# Sequence changes in a nanobody directed at a UPF0147 family protein

## Target and starting design

The most distinctive residue of the site was a tryptophan, the only one in the target chain, which offered a broad aromatic surface among shorter polar side chains on a helical face. The target was a UPF0147 family protein from Candidatus Woesearchaeota archaeon, possibly one domain of it. The binder was a nanobody, a single antibody domain that contacts its target mainly through three loops, CDR1 to CDR3.

Target sequence: MIAKLQENINEILKALASLKEDESVPKNIRAKIEEIIVILNEDSDISGKVGKSLHTLDEVSEDLNIQPFIRTQIWNITSMLEKLNH

Starting nanobody sequence: QVQLQESGGGLVQAGGSLRLSCAASGRIDSNYVMGWFRQAPGKEREFVAAINGSVGRTNYADSVKGRFTISRDNAKNTVYLQMNSLKPEDTAVYYCAAGPILLAGSSLSYWGQGTQVTVSS

Modelled complex:
Amino acid sequence: MIAKLQENINEILKALASLKEDESVPKNIRAKIEEIIVILNEDSDISGKVGKSLHTLDEVSEDLNIQPFIRTQIWNITSMLEKLNH
Amino acid sequence: QVQLQESGGGLVQAGGSLRLSCAASGRIDSNYVMGWFRQAPGKEREFVAAINGSVGRTNYADSVKGRFTISRDNAKNTVYLQMNSLKPEDTAVYYCAAGPILLAGSSLSYWGQGTQVTVSS
């Protein structure tokens, strides 16, 4: 159970790293992605890290100028994180 | 390892319709995004539509809104693109994609080989 949870977090970290490296992603969005990467790598309670990460993703999702392509990626990462709260 | 196979492409007259299918083999997480991209000659690959597997939420490029509909059959691990009111500018190779993210060059994204759609005027 703990190993499965960490495996899911590692998949999310890989997805975030890919988005951070993509130059088509606006600079302000990449900065928020970096914040989430830092949060998920903290040595702290997993539930707390997931909650902070979801809050930051919600801020990104409110940006009306995000291209549909990028919004789809953020939206799916949000879904992956929400699944960890079960 | 996920493998994606597109089908349903072909030649159609402007104003016509086509339905593309993309079947996924291997293990597909039910939360993977699946979607369609297209690439016309001399142009970069562009986003067309995507669907989230767990809640069925959809996104579309502005150029296809109202004309194209993406849908998913999770039991068959298959995504569909219904293309109506086709225009010559829809001519392209259409690629199916799946994964936790849909980025070219990412090892997290799986891509099909493409199916040609040609819309004659």
């Amino acid at each position: 159970m703990i190993a499965k949870l960490q495996e899911n977090i590692n998949e999310i970290l890989k997805a975030l790293a890919s988005l951070k490296e993509d130059e088509s992603v606006p600079k302000n969005i990449r900065a928020k992605i970096e914040e989430i990467i830092v949060i998920l790598n903290e040595d702290s309670d997993i539930s707390g890290k997931v909650g902070k990460s979801l809050h930051t993703l919600d801020e990104v999702s409110e940006d009306l100028n995000i291209q549909p392509f990028i919004r789809t990626q953020i939206w799916n990462i949000t879904s992956m994180l929400e699944k960890l709260n079960h | 390892q996920v493998q994606l196979q597109e089908s349903g492409g072909g030649l159609v007259q402007a104003g016509g319709s086509l339905r593309l299918s993309c079947a996924a083999s291997g293990r597909i997480d039910s939360n993977y995004v699946m979607g369609w991209f297209r690439q016309a000659p001399g142009k970069e690959r562009e986003f067309v539509a995507a669907i989230n597997g767990s809640v069925g939420r959809t996104n579309y490029a502005d150029s296809v809104k109202g004309r194209f509909t993406i849908s998913r059959d999770n039991a068959k691990n298959t995504v569909y693109l219904q293309m109506n009111s086709l225009k010559p500018e829809d001519t392209a190779v259409y690629y199916c994609a799946a994964g936790p993210i849909l980025l070219a060059g990412s090892s997290l994204s799986y891509w099909g080989q493409g199916t040609q759609v040609t819309v004659s005027s």

Residues were numbered sequentially along each chain as shown. The distinctive residue was thus target Trp75. In the starting model it lay against binder Arg57 in CDR2. Nearby, binder Asn59 hydrogen-bonded to target Thr72. CDR3 supplied a greasy patch, with Leu103 against target Ser18, Leu19 and Phe69, and Leu108 against target Lys14 and Ala15.

Structures and outcomes alike were computed, not measured: the effect of each mutation was inferred from how a structure prediction model scored the interface. Each trial was compared with the reference, the best design up to that point.

## 1. Asn31Ser + Asn59Tyr

Asn31, in CDR1, rested against target Lys83, and Asn59, in CDR2, hydrogen-bonded to target Thr72. Ser shortened the first side chain, while Tyr put an aromatic ring in place of a small amide. The double mutant scored below the reference, which was retained. The model did not place the altered interface reliably, so no new contacts could be read. Loss of the Asn59 amide may have contributed, but the two mutations were not separated.

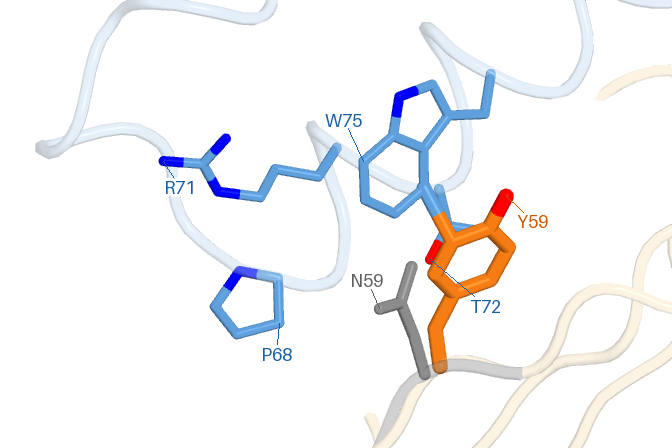
Close-up of Asn59Tyr with target residues Pro68, Arg71, Thr72 and Trp75; the old side chain is gray, the new one orange and the target blue. Dashes in these pictures mark polar contacts in a single prediction; the text counts only contacts that most of the models share.

## 2. Gly99Leu + Leu103Pro

Both positions lie in CDR3. Gly99 only grazed target Asn76, whereas Leu103 sat against target Ser18, Leu19 and Phe69. Predicted binding was weaker than for the reference, which stood. Again the new arrangement was too uncertain for contacts to be assigned. Pro is smaller than Leu and probably filled the greasy contact less well, though Gly99Leu could also have been at fault.

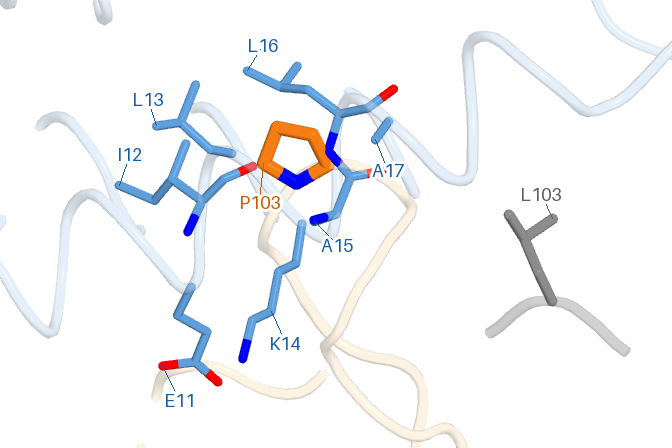
Close-up of Leu103Pro, laid onto the earlier design's pose, with target residues Glu11 to Ala17.

## 3. Val33Ile + Ala104Gly

Val33, in CDR1, touched target Asn76; Ala104, in CDR3, had no lasting contact with the target. Together the mutations were predicted to improve binding, and the double mutant became the new reference. Ile33 reached target Thr72 as well as Asn76, and the unchanged binder Asn52 gained a hydrogen bond to the backbone of Thr72. The larger side chain of Ile plausibly helped by covering more of the helix. Gly104 still made no lasting contact, and its share of the gain was not isolated.

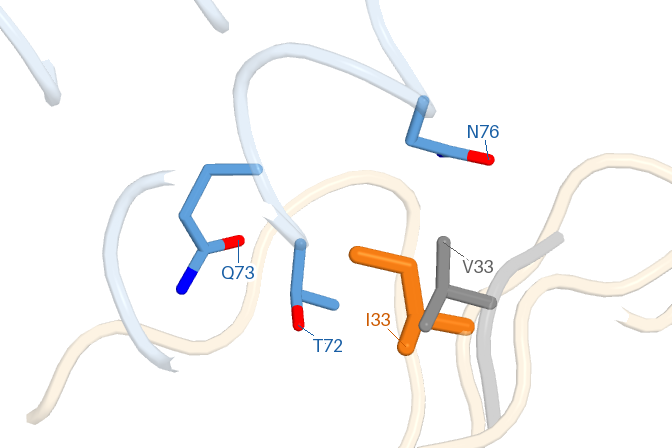
Close-up of Val33Ile with target residues Thr72, Gln73 and Asn76.

## 4. Asn31Val + Arg57Phe

In the new reference, Asn31 made a backbone hydrogen bond to target Asn76, lay against Met80 and hydrogen-bonded to Lys83. Arg57, in CDR2, lay against target Trp75. The pair was predicted to impair binding, and the reference was kept. Val31 held the backbone bond and touched Met80 and Lys83, but lost the hydrogen bond to Lys83, as expected of a side chain with no polar group. Phe57 still covered Trp75. Elsewhere, the bonds from binder Asn52 to the Thr72 backbone and from binder Ser106 to target Ser18 disappeared. Which mutation did the harm was not resolved.

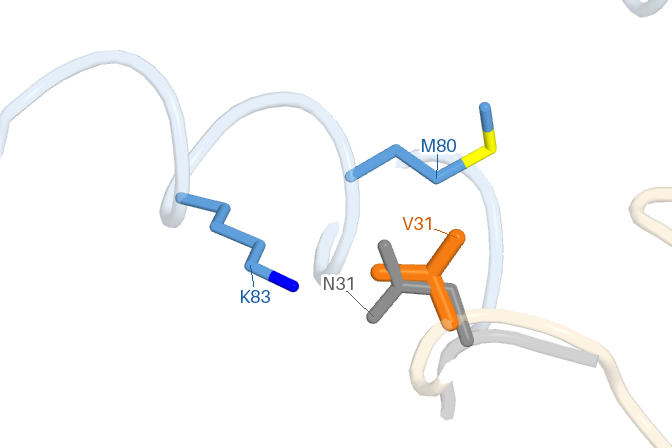
Close-up of Asn31Val with target residues Met80 and Lys83.

## 5. Asn31Trp

This trial changed Asn31 alone, with its contacts to target Asn76, Met80 and Lys83 as before. Trp is far larger than Asn and mostly nonpolar. The mutation was predicted to be deleterious, and the reference did not change. Trp31 stayed against Met80 but lost both hydrogen bonds, to Asn76 and to Lys83. The likely reading is that added aromatic surface did not repay the lost polar contacts.

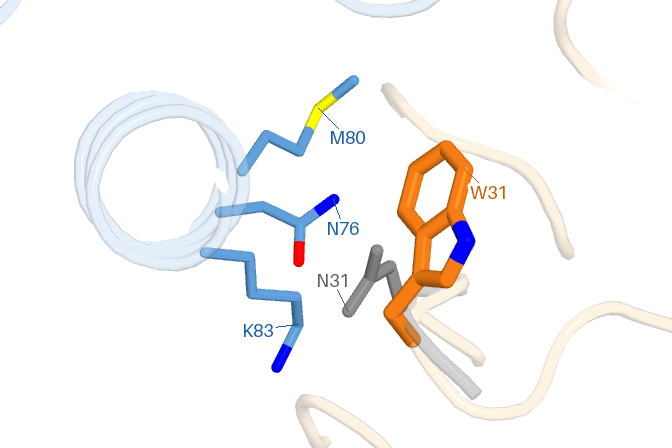
Close-up of Asn31Trp with target residues Asn76, Met80 and Lys83.

## 6. Asn59Leu

Asn59 touched target Pro68 and Trp75 and hydrogen-bonded to Thr72. Leu is similar in size but cannot form that bond. The single mutant scored far below the reference, which was retained. Leu59 actually touched more of the target, namely Pro68, Arg71, Thr72 and Trp75, yet its hydrogen bond was gone, as was the one from binder Asn52 to the Thr72 backbone. Here polarity seemed to matter more than the number of neighbors.

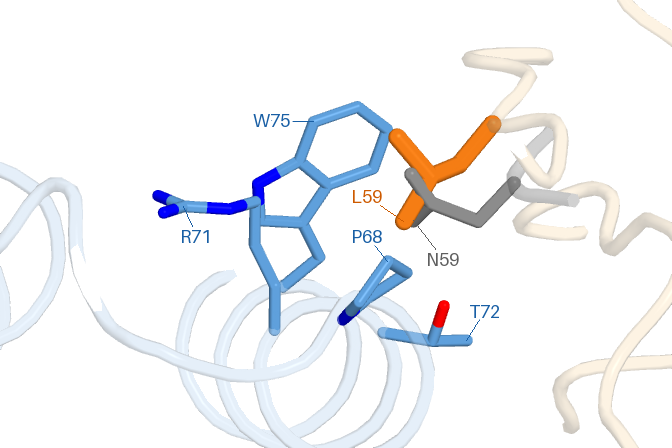
Close-up of Asn59Leu with target residues Pro68, Arg71, Thr72 and Trp75.

## 7. Ser54Asp + Leu108Val

Ser54, in CDR2, came only marginally near target Lys83. Leu108, late in CDR3, lay against target Lys14 and Ala15. Asp added a negative charge near a lysine, and Val trimmed the greasy side chain. Together they were predicted to destabilize the complex strongly, so the reference stood. No reliable placement emerged for either new residue. The shorter Val may have filled its contact poorly, but this trial could not separate that from an effect of Asp54.

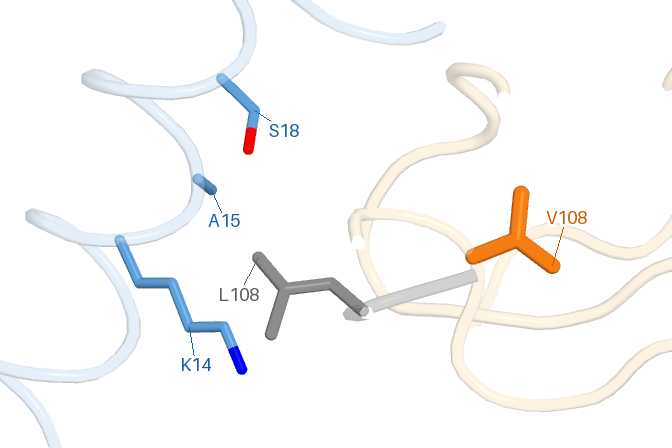
Close-up of Leu108Val with target residues Lys14, Ala15 and Ser18.

## 8. Gly105Ser

Gly105, in CDR3, made no lasting contact with the target. Ser added a small hydroxyl group. The mutation was predicted to stabilize the complex, and the single mutant became the new reference. Ser105 formed a hydrogen bond to target Asp22, a reasonable explanation for the gain, since a hydroxyl suits an acidic partner and Gly has no side chain to offer.

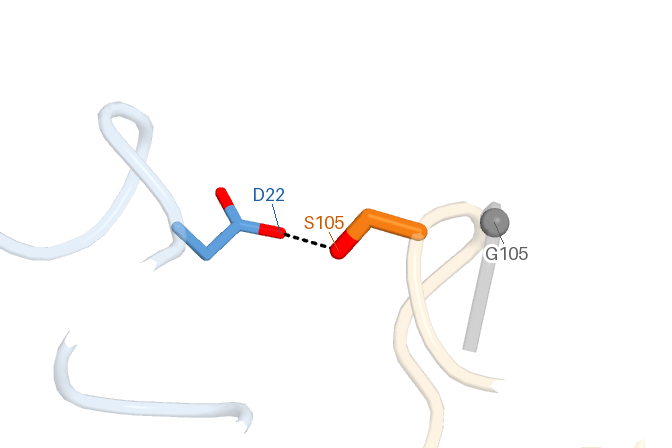
Close-up of Gly105Ser with target residue Asp22.

## 9. Leu108Pro

Leu108 again lay against target Lys14 and Ala15, and this time it was changed alone. Pro is smaller and more rigid. Predicted binding was much weaker, and the reference was kept. The model gave no dependable position for Pro108. The result was consistent with a need for the full Leu side chain, although no contacts were available to confirm it.

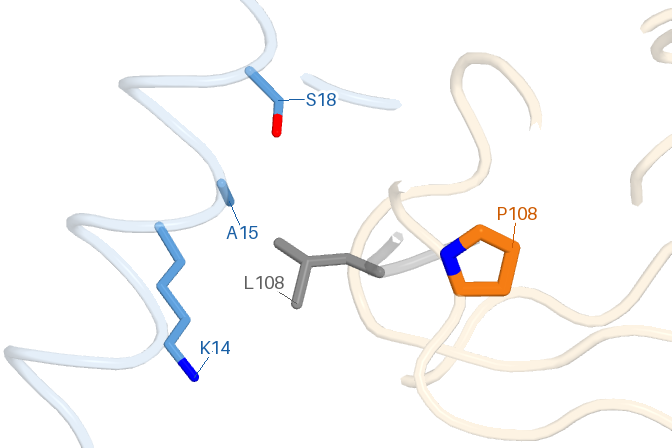
Close-up of Leu108Pro with target residues Lys14, Ala15 and Ser18.

## 10. Asn52Leu + Pro100Ile

Asn52, in CDR2, hydrogen-bonded to the backbone of target Thr72 and touched Trp75. Pro100, in CDR3, made a backbone hydrogen bond to target Asn76 and lay against Met80. The double mutant scored far below the reference, which did not change. Leu52 touched Thr72, Trp75 and Asn76; Ile100 kept its backbone bond and Met80 contact and added target Glu11. Binder Asn59 gained a bond to the Pro68 backbone but lost one to Arg71, Ala50 left Thr72, and the Ser105 bond to Asp22 was lost. Those polar losses may have contributed, but the pair left the blame undivided.

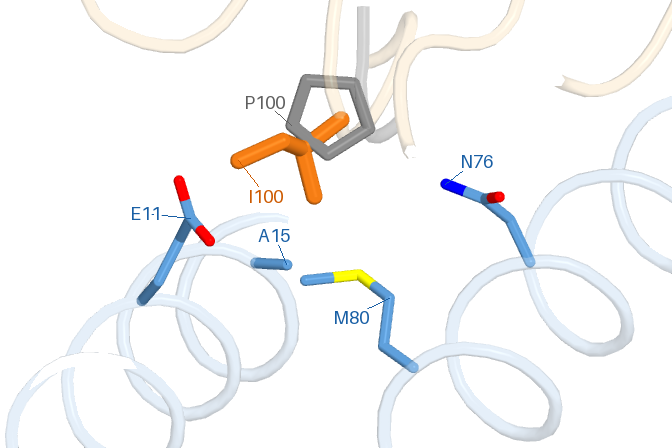
Close-up of Pro100Ile with target residues Glu11, Ala15, Asn76 and Met80.

## 11. Pro100Ile

The same replacement was made alone, starting from the same Pro100 contacts with target Asn76 and Met80. It was predicted to be deleterious, by a smaller margin than the preceding pair, and the reference stood. Ile100 again kept both contacts and reached Glu11, while the hydrogen bond from binder Ser105 to target Asp22 vanished. Ile thus gained a neighbor, but a charged one that suits a greasy side chain poorly, which may partly explain the drop.

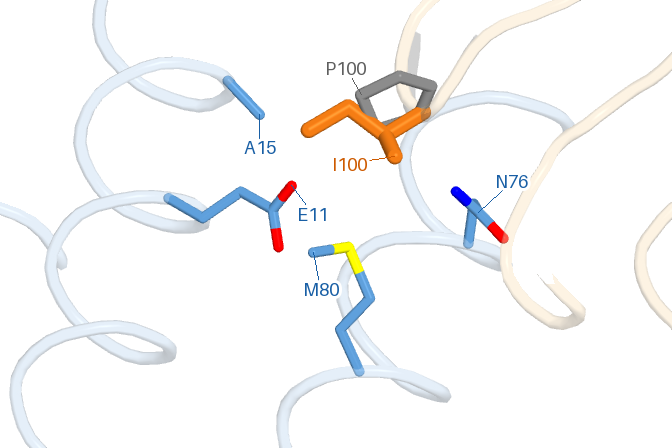
Close-up of Pro100Ile as a single mutation, with target residues Glu11, Ala15, Asn76 and Met80.

## 12. Pro100Ile + Leu108Pro

Two replacements already seen singly were combined: Pro100 contacted target Asn76 and Met80, and Leu108 contacted Lys14 and Ala15. The combination scored below the reference, though not as far below as Leu108Pro alone, and was not adopted. Ile100 behaved as before, and Pro108 had no lasting contact. Binder Asn52 gained a bond to Asn76, Ile101 reached Ser18 and Leu102 reached Phe69, while Leu103 left Ser18 and the bonds from Ser105 to Asp22 and Ser106 to Ser18 were lost. The contacts do not clearly explain why the pair fared better than Leu108Pro alone.

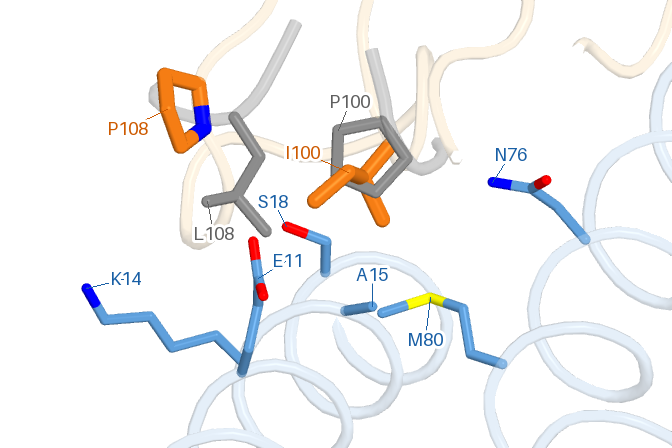
Close-up of Pro100Ile and Leu108Pro with target residues Glu11, Lys14, Ala15, Ser18, Asn76 and Met80.

## 13. Pro100Phe

Pro100, still bonded through its backbone to target Asn76 and resting against Met80, was replaced by a large aromatic residue. Predicted binding was much weaker, leaving the reference in place. Phe100 kept both contacts and also touched Glu11, but the bonds from binder Asn59 to Arg71 and from Ser105 to Asp22 were lost. As with Ile, a larger greasy side chain beside the acidic Glu11 was probably a poor match.

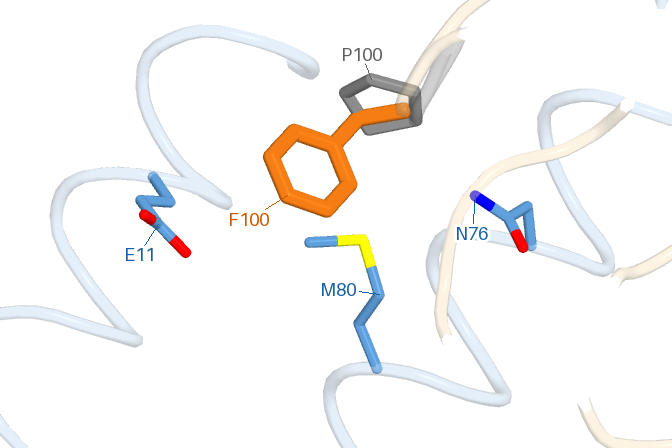
Close-up of Pro100Phe with target residues Glu11, Asn76 and Met80.

## 14. Asn52Leu + Gly53Leu

Both positions lie in CDR2. Asn52 hydrogen-bonded to the Thr72 backbone and touched target Trp75; Gly53 had no lasting contact. The pair was predicted to be beneficial and became the new reference. Leu52 lay against Trp75 and Asn76, giving up the Thr72 bond, while Leu53 still made no lasting contact. Binder Asn59 exchanged its bond to Arg71 for one to the Pro68 backbone, and Ala50 left Thr72. A greasy Leu beside the Trp75 ring is a plausible source of the gain, but neither mutation was tested alone in this background.

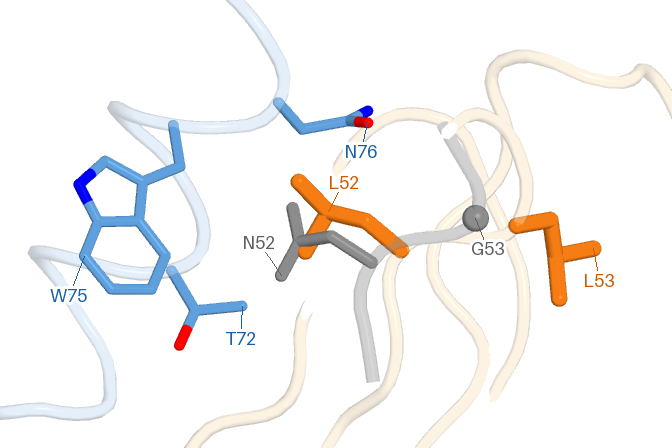
Close-up of Asn52Leu and Gly53Leu with target residues Thr72, Trp75 and Asn76.

## 15. Ile33Ala + Ser105Gly

Ile33 now touched target Thr72, Gln73 and Asn76, and Ser105 hydrogen-bonded to Asp22. Both replacements removed side-chain atoms. The double mutant scored far below the reference, which was retained. Ala33 kept only a marginal approach to Asn76, and Gly105 lost the bond to Asp22, although binder Ala50 regained contact with Thr72. Lost greasy contact and a lost polar bond probably both counted, in unknown proportion.

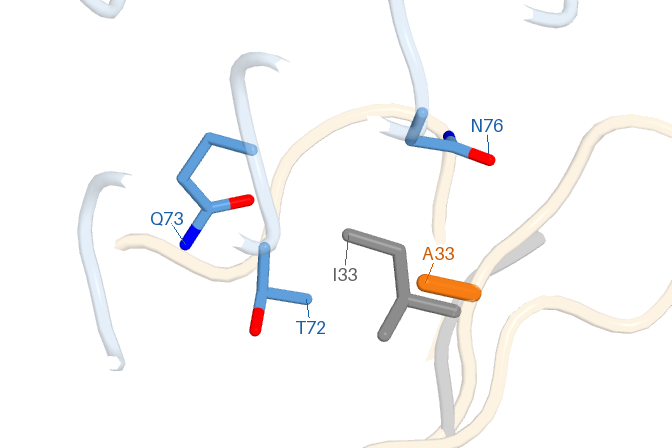
Close-up of Ile33Ala with target residues Thr72, Gln73 and Asn76.

## 16. Asn31Trp + Ile101Asn

Asn31 made its backbone bond to target Asn76 and touched Met80. Ile101, in CDR3, lay against target Ala15, Leu19 and Gln73. The two mutations together were predicted to impair binding severely, and the reference stood. Neither new residue was placed with any certainty. Polar Asn is a likely mismatch for the greasy surroundings of Ala15 and Leu19, but its effect was not isolated from that of Trp31.

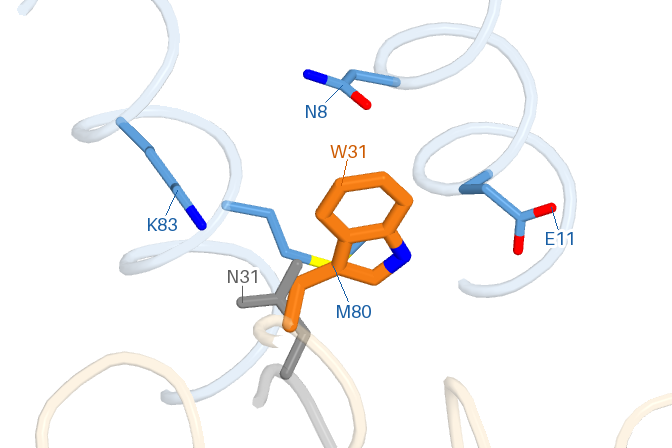
Close-up of Asn31Trp with target residues Asn8, Glu11, Met80 and Lys83.

## 17. Tyr32Leu + Leu103Arg

Tyr32, in CDR1, had no lasting contact with the target, whereas Leu103 touched target Ser18, Leu19, Asp22 and Phe69. The pair was predicted to be strongly deleterious, and the reference was kept. Arg103 touched only Asp22, and the bond from binder Ser105 to that same residue was lost; binder Leu102 moved against Phe69. Opposite charges at Asp22 apparently did not make up for the lost greasy contacts, though a contribution from Tyr32Leu cannot be excluded.

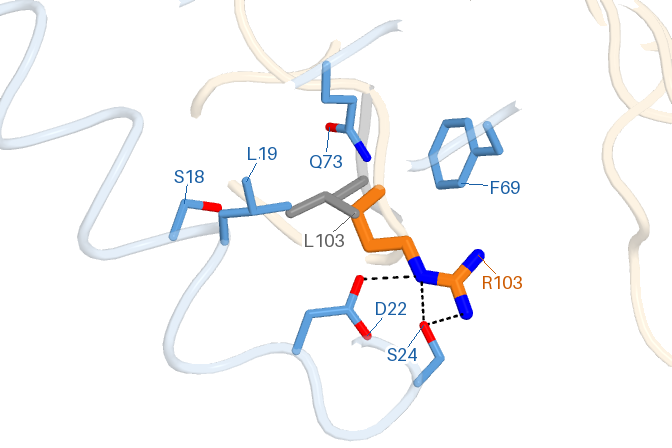
Close-up of Leu103Arg with target residues Ser18, Leu19, Asp22, Ser24, Phe69 and Gln73.

## 18. Ser54Thr

In the current reference, Ser54 hydrogen-bonded to target Ser79. Thr keeps the hydroxyl and adds a methyl group. The mutation was predicted to be neutral, and the reference was left unchanged. Thr54 touched Ser79 without the hydrogen bond, so extra side-chain contact may have offset the lost polar one.

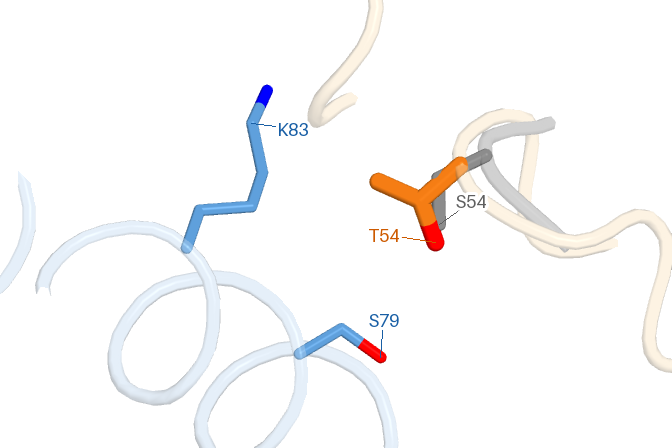
Close-up of Ser54Thr with target residues Ser79 and Lys83.

## Final design

The best design was the one from trial 14. It carried Val33Ile, Asn52Leu, Gly53Leu, Ala104Gly and Gly105Ser, and its predicted binding was far stronger than that of the starting nanobody. Whether it binds in reality is unknown.

Final nanobody sequence: QVQLQESGGGLVQAGGSLRLSCAASGRIDSNYIMGWFRQAPGKEREFVAAILLSVGRTNYADSVKGRFTISRDNAKNTVYLQMNSLKPEDTAVYYCAAGPILLGSSSLSYWGQGTQVTVSS

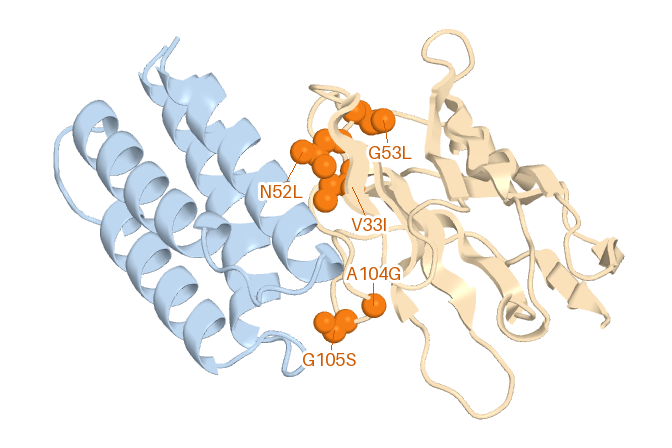
The whole final complex, with the target pale blue, the binder pale orange and the side chains that differ from the start shown as orange spheres.

## What this target wants from a binder

The predictions favored a greasy CDR3 core flanked by well-placed polar groups. Leu103 served target Leu19 and Phe69, Leu108 served Lys14 and Ala15, and Ile101 served Ala15 and Leu19. Every replacement tried at these positions scored lower, but only Leu108Pro was tested alone. In CDR1, position 33 appeared to want a large aliphatic side chain against Thr72, Gln73 and Asn76, although both trials there were paired.

Polar needs were more local. Asn59 was best left as Asn, since Leu alone cost much despite touching more of the target. Asn31 was also best kept; Trp alone was unfavorable, and Ser and Val fared no better in pairs. Ser105 answered Asp22 and was a clear gain by itself. Position 54 accepted Ser or Thr equally.

Around Trp75, Leu52 was favored together with Leu53, but not together with Ile100, so its own value remains open. Pro100 was worth keeping, because both Ile and Phe scored lower when tested alone. Overall, the predictions advise against enlarging position 100, trimming or charging the CDR3 leucines, and trading the polar groups at positions 31 and 59 for greasy bulk.